Designing a small binder for Exosporium protein C

Exosporium protein C from Cohnella poses a problem of mixed chemistry. At this site, a loop rich in proline and leucine lies beside strands bearing aromatic and charged side chains. A binder has to cover greasy surface while replacing the water around neighboring polar groups. Every structure and binding effect described here was computed, not measured.

The target sequence: MTRLLDARTSQNSSFARSLAIPLLPPSQEALFAVVGLNCLDPSGIVRAEFTASVSIQYEPGGLRDVTISVYRQLVRGNAALSGTVLVYTATLSEPTLVDASVRVFTVSGNDYDIPAEENSAVKYTVYVSGNATGMVRVGPESFSASLYCD

The starting binder, a 92-residue helical miniprotein: SIARKLIRMIEELDPNFFEELKDEEFAEEMAELAVELLKELYEEGEVSKETYEKIMKAYEKYKPRNPAEFFMVIAGNREINEKIVKKAKEKL

Here is the predicted structure of the unmutated complex.
Amino acid sequence: MTRLLDARTSQNSSFARSLAIPLLPPSQEALFAVVGLNCLDPSGIVRAEFTASVSIQYEPGGLRDVTISVYRQLVRGNAALSGTVLVYTATLSEPTLVDASVRVFTVSGNDYDIPAEENSAVKYTVYVSGNATGMVRVGPESFSASLYCD
Amino acid sequence: SIARKLIRMIEELDPNFFEELKDEEFAEEMAELAVELLKELYEEGEVSKETYEKIMKAYEKYKPRNPAEFFMVIAGNREINEKIVKKAKEKL
Repeated sequence: MTRLLDARTSQNSSFARSLAIPLLPPSQEALFAVVGLNCLDPSGIVRAEFTASVSIQYEPGGLRDVTISVYRQLVRGNAALSGTVLVYTATLSEPTLVDASVRVFTVSGNDYDIPAEENSAVKYTVYVSGNATGMVRVGPESFSASLYCD
Repeated sequence: SIARKLIRMIEELDPNFFEELKDEEFAEEMAELAVELLKELYEEGEVSKETYEKIMKAYEKYKPRNPAEFFMVIAGNREINEKIVKKAKEKL
């Protein structure tokens, strides 16, 4: 029987233009969310469902990619029980823009069959990156995750 | 301490994070600590010259509006944020 183990939200900004944090090209990932989901008395398969959202202001220019990456680590308190594993990545390619514009980039995903231990937590760290200059995080941005067992 | 708050903000991304950083003095202290830790990591060879220079150039080009945004560019960088947390814990 499916049971909700925990649900958490990490929210940096709820409002448009509430931030001005530049992306550092190329390949450097910028943290925008962290959640820890308690895994108490799991039975069956442990899985998570999550949604991530970032808002990017683009300067005029050529094709640019924005990537969201979700990493998982198993922890007990402050102690690591596993290494950090990339479990989800999504890229949105924006074509050449004549004028500055803002885009809200929202993705959802799953992390299935998590090898979680009893009395542990599933920690997600979530990053955004861009492949070129001219991209700025402007808000809103958030991450929410729910942990289940089946 | 300011080091404890830095650690909490990176490890948990405290929901009240931006409200606390509206206090300009606190935000300046957080940004100053992040810069100090970044420089220590760079001097120790834990952060490349390329990464260090990109961070500093990004701030010149985009001129973040306040110390809080400057803090996030440094402390939120995945290449270095675990190292910044580790260095901050050593100062406790």

At the start, the binder's fifth helix lay against the target loop around I21 and P22. Binder G76 and R78 made backbone hydrogen bonds with target L31 and E29, respectively. Each variant was built on the best design so far, called the parent.

With P15D and E79Q in place, the binder was predicted to bind far better. Binder E79 had only grazed target Q28, whereas the glutamine packed against Q28 and E29 and hydrogen-bonded to E29's backbone and side chain. Replacing an acid near another acid with a hydrogen-bond donor plausibly helped. Loop position 15 stayed peripheral, while binder E12, L13 and F18 gained contacts. This became the parent.

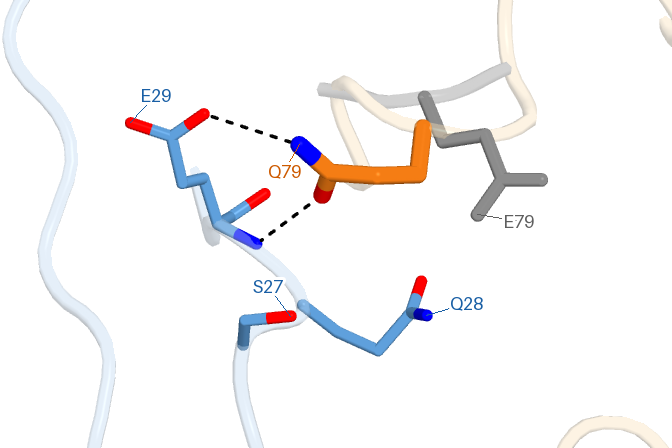
E79Q beside target S27, Q28 and E29, with the old side chain gray, the new one orange and target residues blue. In every panel, a dashed line is a polar contact in that particular model; only those that persist from model to model count as bonds in the text.

The M72Q and N77I variant was predicted to lose affinity. In the fifth helix, Q72 gained a hydrogen bond to target N12. In the following loop, I77 traded a hydrogen bond to target Q28 for packing on L24 and Q28, possibly a poor exchange in this parent.

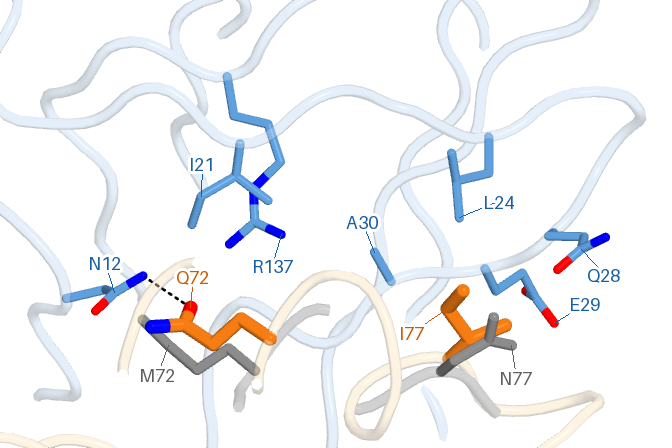
N77I and M72Q with target N12, I21, L24 and Q28.

For E50L with R78S, the modelled affinity was far lower than the parent's. No reliable bound arrangement emerged. Binder E50 had made no lasting contact, but R78 had formed a salt bridge with target E29 and packed against Y71 and Y127. Serine lacks both the reach and the charge, making it the likelier cause.

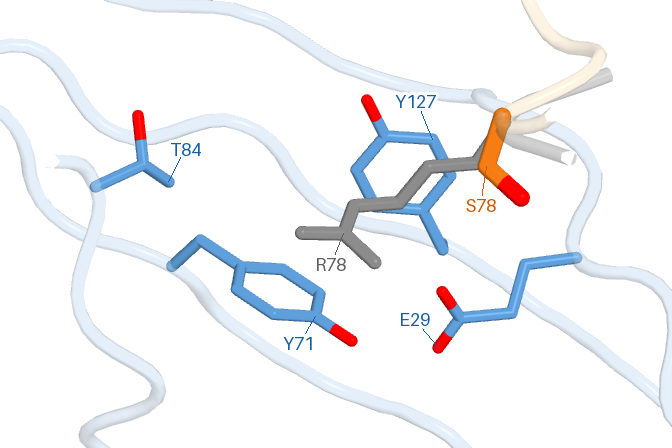
R78S with target E29, Y71 and Y127.

Carrying K54V, E69I and R78Q, the binder was expected to bind far worse. V54, in the fourth helix, packed on target P22 and L24, but I69 gave up a hydrogen bond to the backbone of target A20. Q78 kept only its backbone bond, losing the salt bridge and both tyrosine contacts, which probably cost more than the new packing returned.

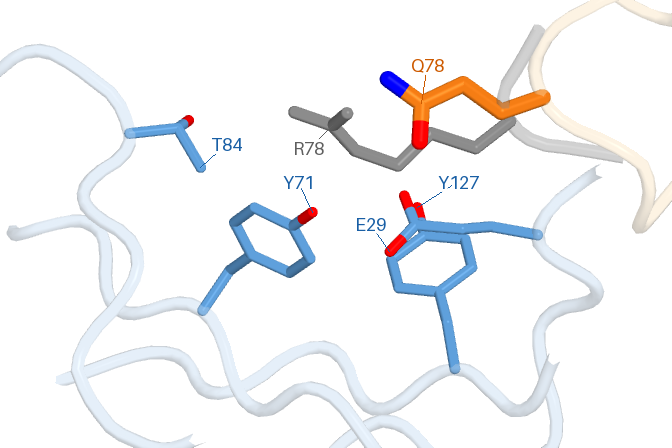
R78Q with target E29, Y71 and Y127.

The K54F and M72Q variant was predicted to gain affinity. Lysine had hydrogen-bonded to the backbone of target P25; phenylalanine instead covered P22 and L24, nonpolar partners suited to its ring. Q72 again bonded to target N12. Since M72Q had also appeared in a losing pair, its partner seemed to matter. Both changes were carried forward.

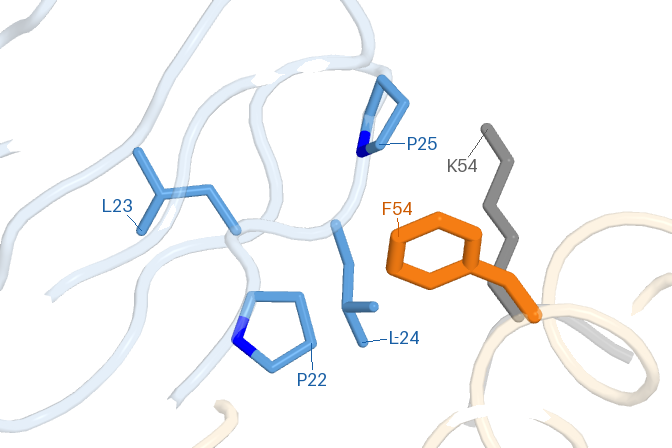
K54F with target P22, L23, L24 and P25.

With Y62L, V73L and N81Q, the computed affinity was higher again. The longer L73, in the fifth helix, reached target P22 as well as L24, and binder F54 added a contact with target L23. L62 largely withdrew from target A20 and P22, and Q81 merely brushed Y127. Fuller coverage of the loop may explain the gain, though no change was tested alone. This became the parent.

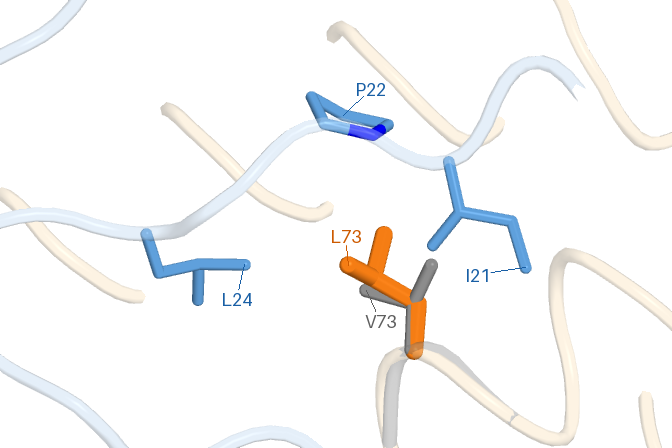
V73L with target I21, P22 and L24.

With E40D, T51N and E69A in place, the binder was predicted to bind worse. Position 40 stayed off the interface, and N51 preserved the hydrogen bond to target Q28. The likelier liability was A69, too short to keep glutamate's packing on target L19 or its bond to A20.

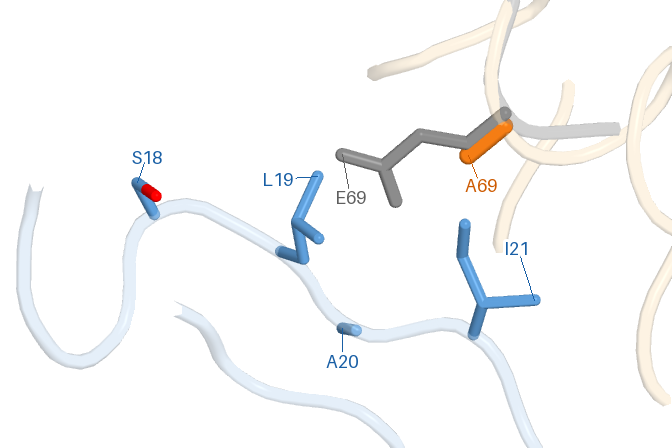
E69A with target L19, A20 and I21.

The L13D, D14E and Q72E variant was expected to lose affinity. Binder E14 and E72 formed new salt bridges with target K123 and R137, respectively. However, D13 lost leucine's packing on target T125, and binder E12 lost its backbone bond to K123. Charged groups are costly to strip of water, so the bridges may not have repaid those losses.

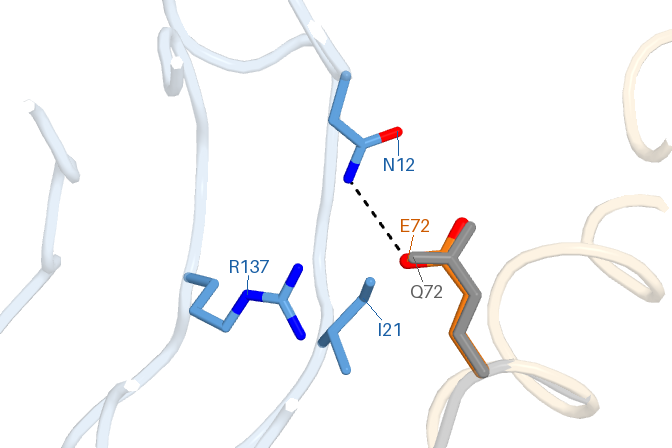
Q72E with target N12, I21 and R137.

For T51N with N77I, the predicted affinity was about the same as the parent's. Both positions gave up hydrogen bonds to target Q28 and packed on L24, with I77 also reaching A30. Nonpolar contact apparently compensated here, so isoleucine at 77 was not always a liability. The parent was retained.

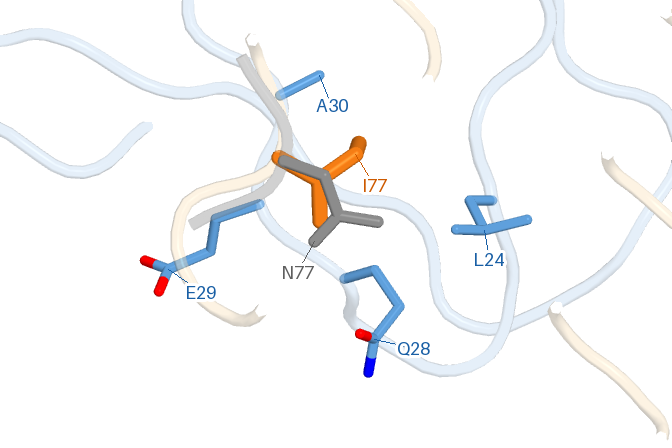
N77I with target L24, Q28 and A30.

Given D15P, F54L and Q81R, the binder was predicted to bind about as well as before. P15 packed on target V34 and V35, while L54 kept only P25 of the four loop residues phenylalanine had covered, and R81 made no lasting contact. Gains and losses may have cancelled. Proline's harmless return also hinted that E79Q had driven the earlier improvement.

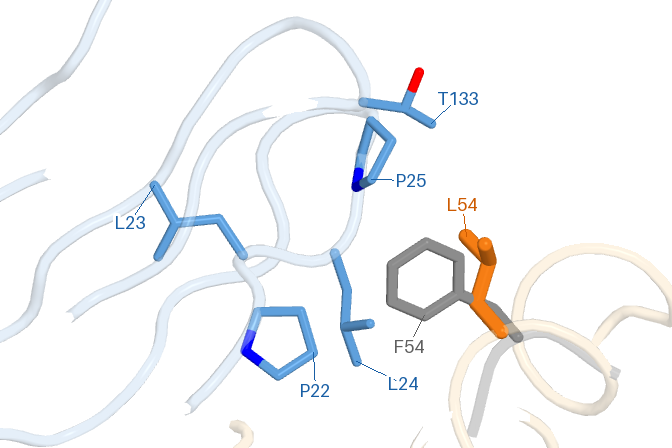
F54L with target P22, L23, L24 and P25.

The E12N and K63F variant was expected to keep the parent's affinity. At the end of the first helix, binder N12 retained the bond to target K123, which used the binder's backbone and so needed no particular side chain. It also touched target N78. Position 63 stayed out of contact.

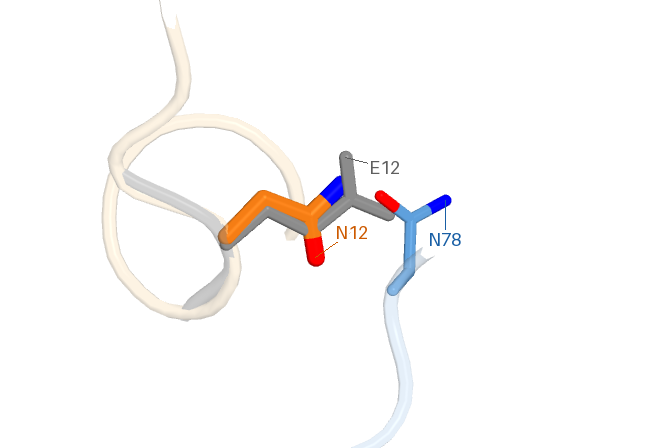
E12N beside target N78.

With L13Y, F54M and R78H, the modelled affinity was lower. Y13 shifted from target T125 to L31 and K123, and M54 held only P25. H78 kept both tyrosine contacts and hydrogen-bonded to target E29, but without the salt bridge. Histidine, usually uncharged, seemed only a partial substitute for arginine.

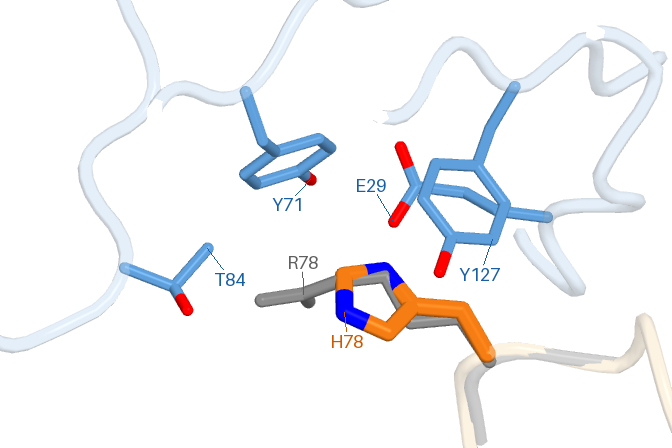
R78H with target E29, Y71 and Y127.

With D15L and G76Y in place, the binder was predicted to bind far worse. L15 remained peripheral. Y76, in the fifth helix, kept the backbone bond to target L31 and packed against it, yet binder E12, L13 and F18 all lost contacts. A bulky ring where glycine had allowed a close approach may have pushed that part of the binder away.

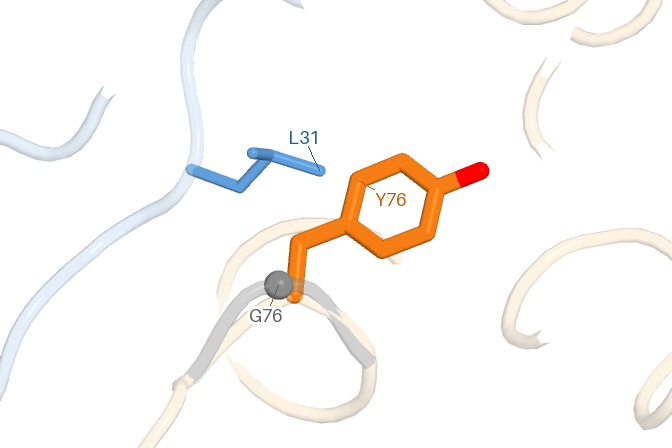
G76Y beside target L31.

The E12N, L13M and F54L variant was predicted to hold its affinity. M13 moved from target T125 to L31 and V34 and took over the backbone bond to K123, while binder N12 touched target N78. Flexible, nonpolar methionine may have offset L54, which only skimmed the target loop.

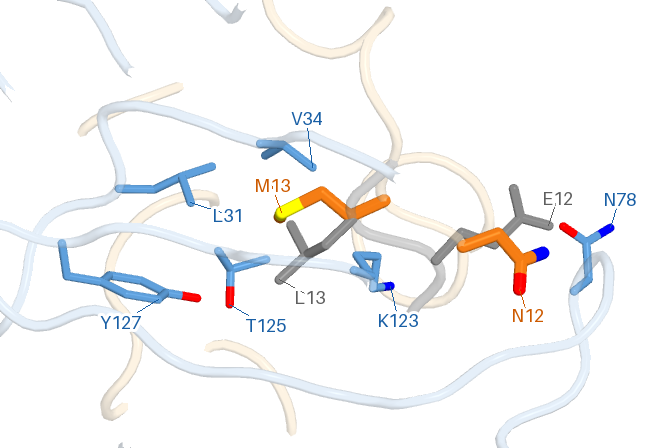
L13M and E12N with target L31, V34, N78, K123 and T125.

For N77Y with R78I, the computed affinity was far below the parent's. Y77 exchanged the hydrogen bond to target Q28 for packing on L24 and Q28. I78 still touched target E29 and Y127, but lost the salt bridge, the backbone bond and the Y71 contact. Nonpolar bulk apparently could not replace arginine.

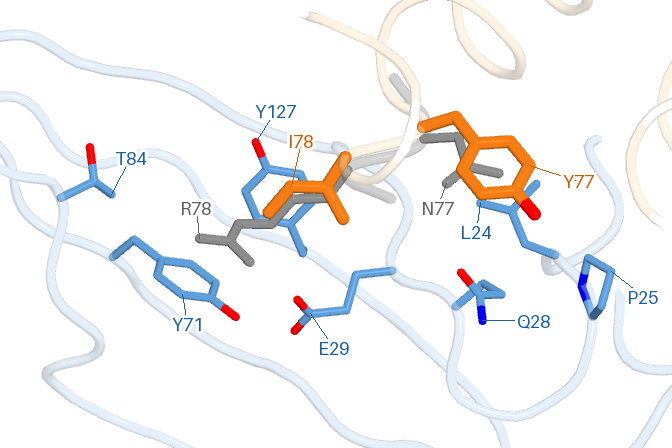
R78I and N77Y with target L24, Q28, E29, Y71 and Y127.

Carrying E12D and E69F, the binder was expected to bind about as well as the parent. D12 swapped the backbone bond to target K123 for contact with N78. F69 lost the hydrogen bond to target A20 but covered L19, A20 and I21. Since alanine and isoleucine had both missed L19 in losing variants, reach may have mattered more than charge.

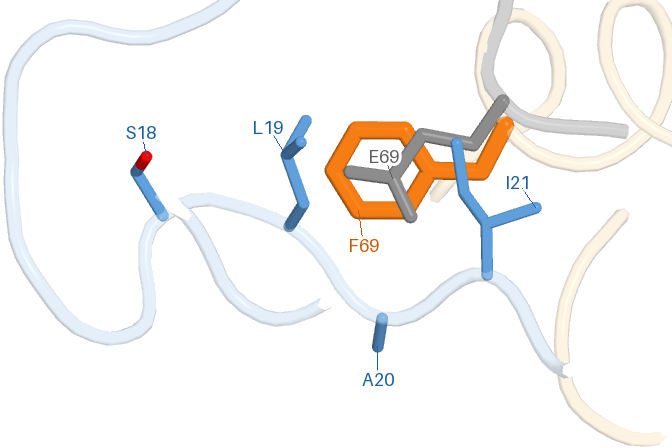
E69F with target L19, A20 and I21.

The F54I, L62I and N77L variant was predicted to keep the parent's affinity. I54 still packed on target P22 and L24, and position 62 remained marginal. L77 replaced the bond to target Q28 with packing on L24 and A30, seemingly another even trade.

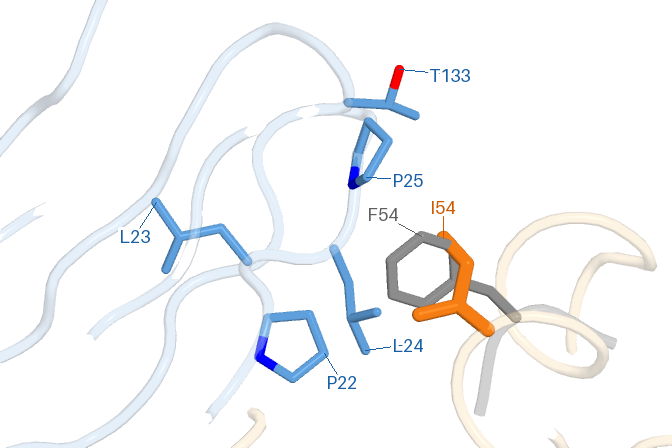
F54I with target P22, L23, L24 and P25.

The best design overall thus combined P15D, K54F, Y62L, M72Q, V73L, E79Q and N81Q. It was predicted to bind far better than the start, with a confidently modelled interface.

Its sequence: SIARKLIRMIEELDDNFFEELKDEEFAEEMAELAVELLKELYEEGEVSKETYEFIMKAYEKLKPRNPAEFFQLIAGNRQIQEKIVKKAKEKL

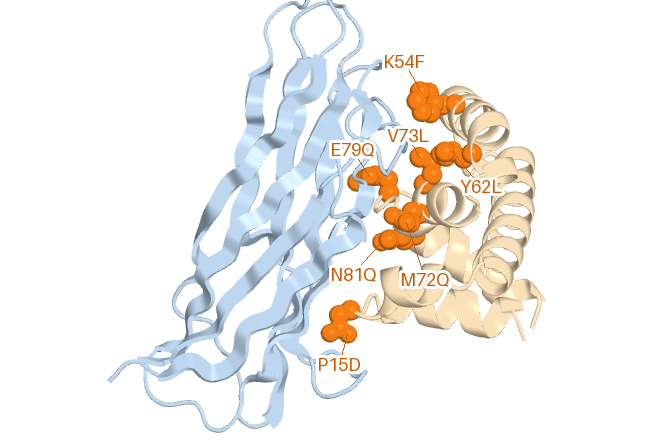
The final complex, with the target pale blue, the binder pale orange and side chains that differ from the start as orange spheres.

The predictions favor a polar anchor beside nonpolar cover. At the anchor, they favor arginine at binder 78, pairing with target E29 and lying against Y71 and Y127, and neutral glutamine at 79 to hydrogen-bond with E29. Every variant replacing the arginine fared worse, though each carried other changes. Over the target loop from L19 to P25, they favor a nonpolar residue at binder 54, with phenylalanine covering the most, leucine at 73, and a side chain at 69 that reaches L19. Glutamine at binder 72 supplies a hydrogen bond to target N12, while binder F17 and F18 cover target L31.

Binder 13 appears to suit leucine or methionine, and 77 can take asparagine, leucine or sometimes isoleucine. The predictions argue against bulk in place of binder G76, alanine at 69, and salt bridges gained at the expense of existing packing and backbone bonds.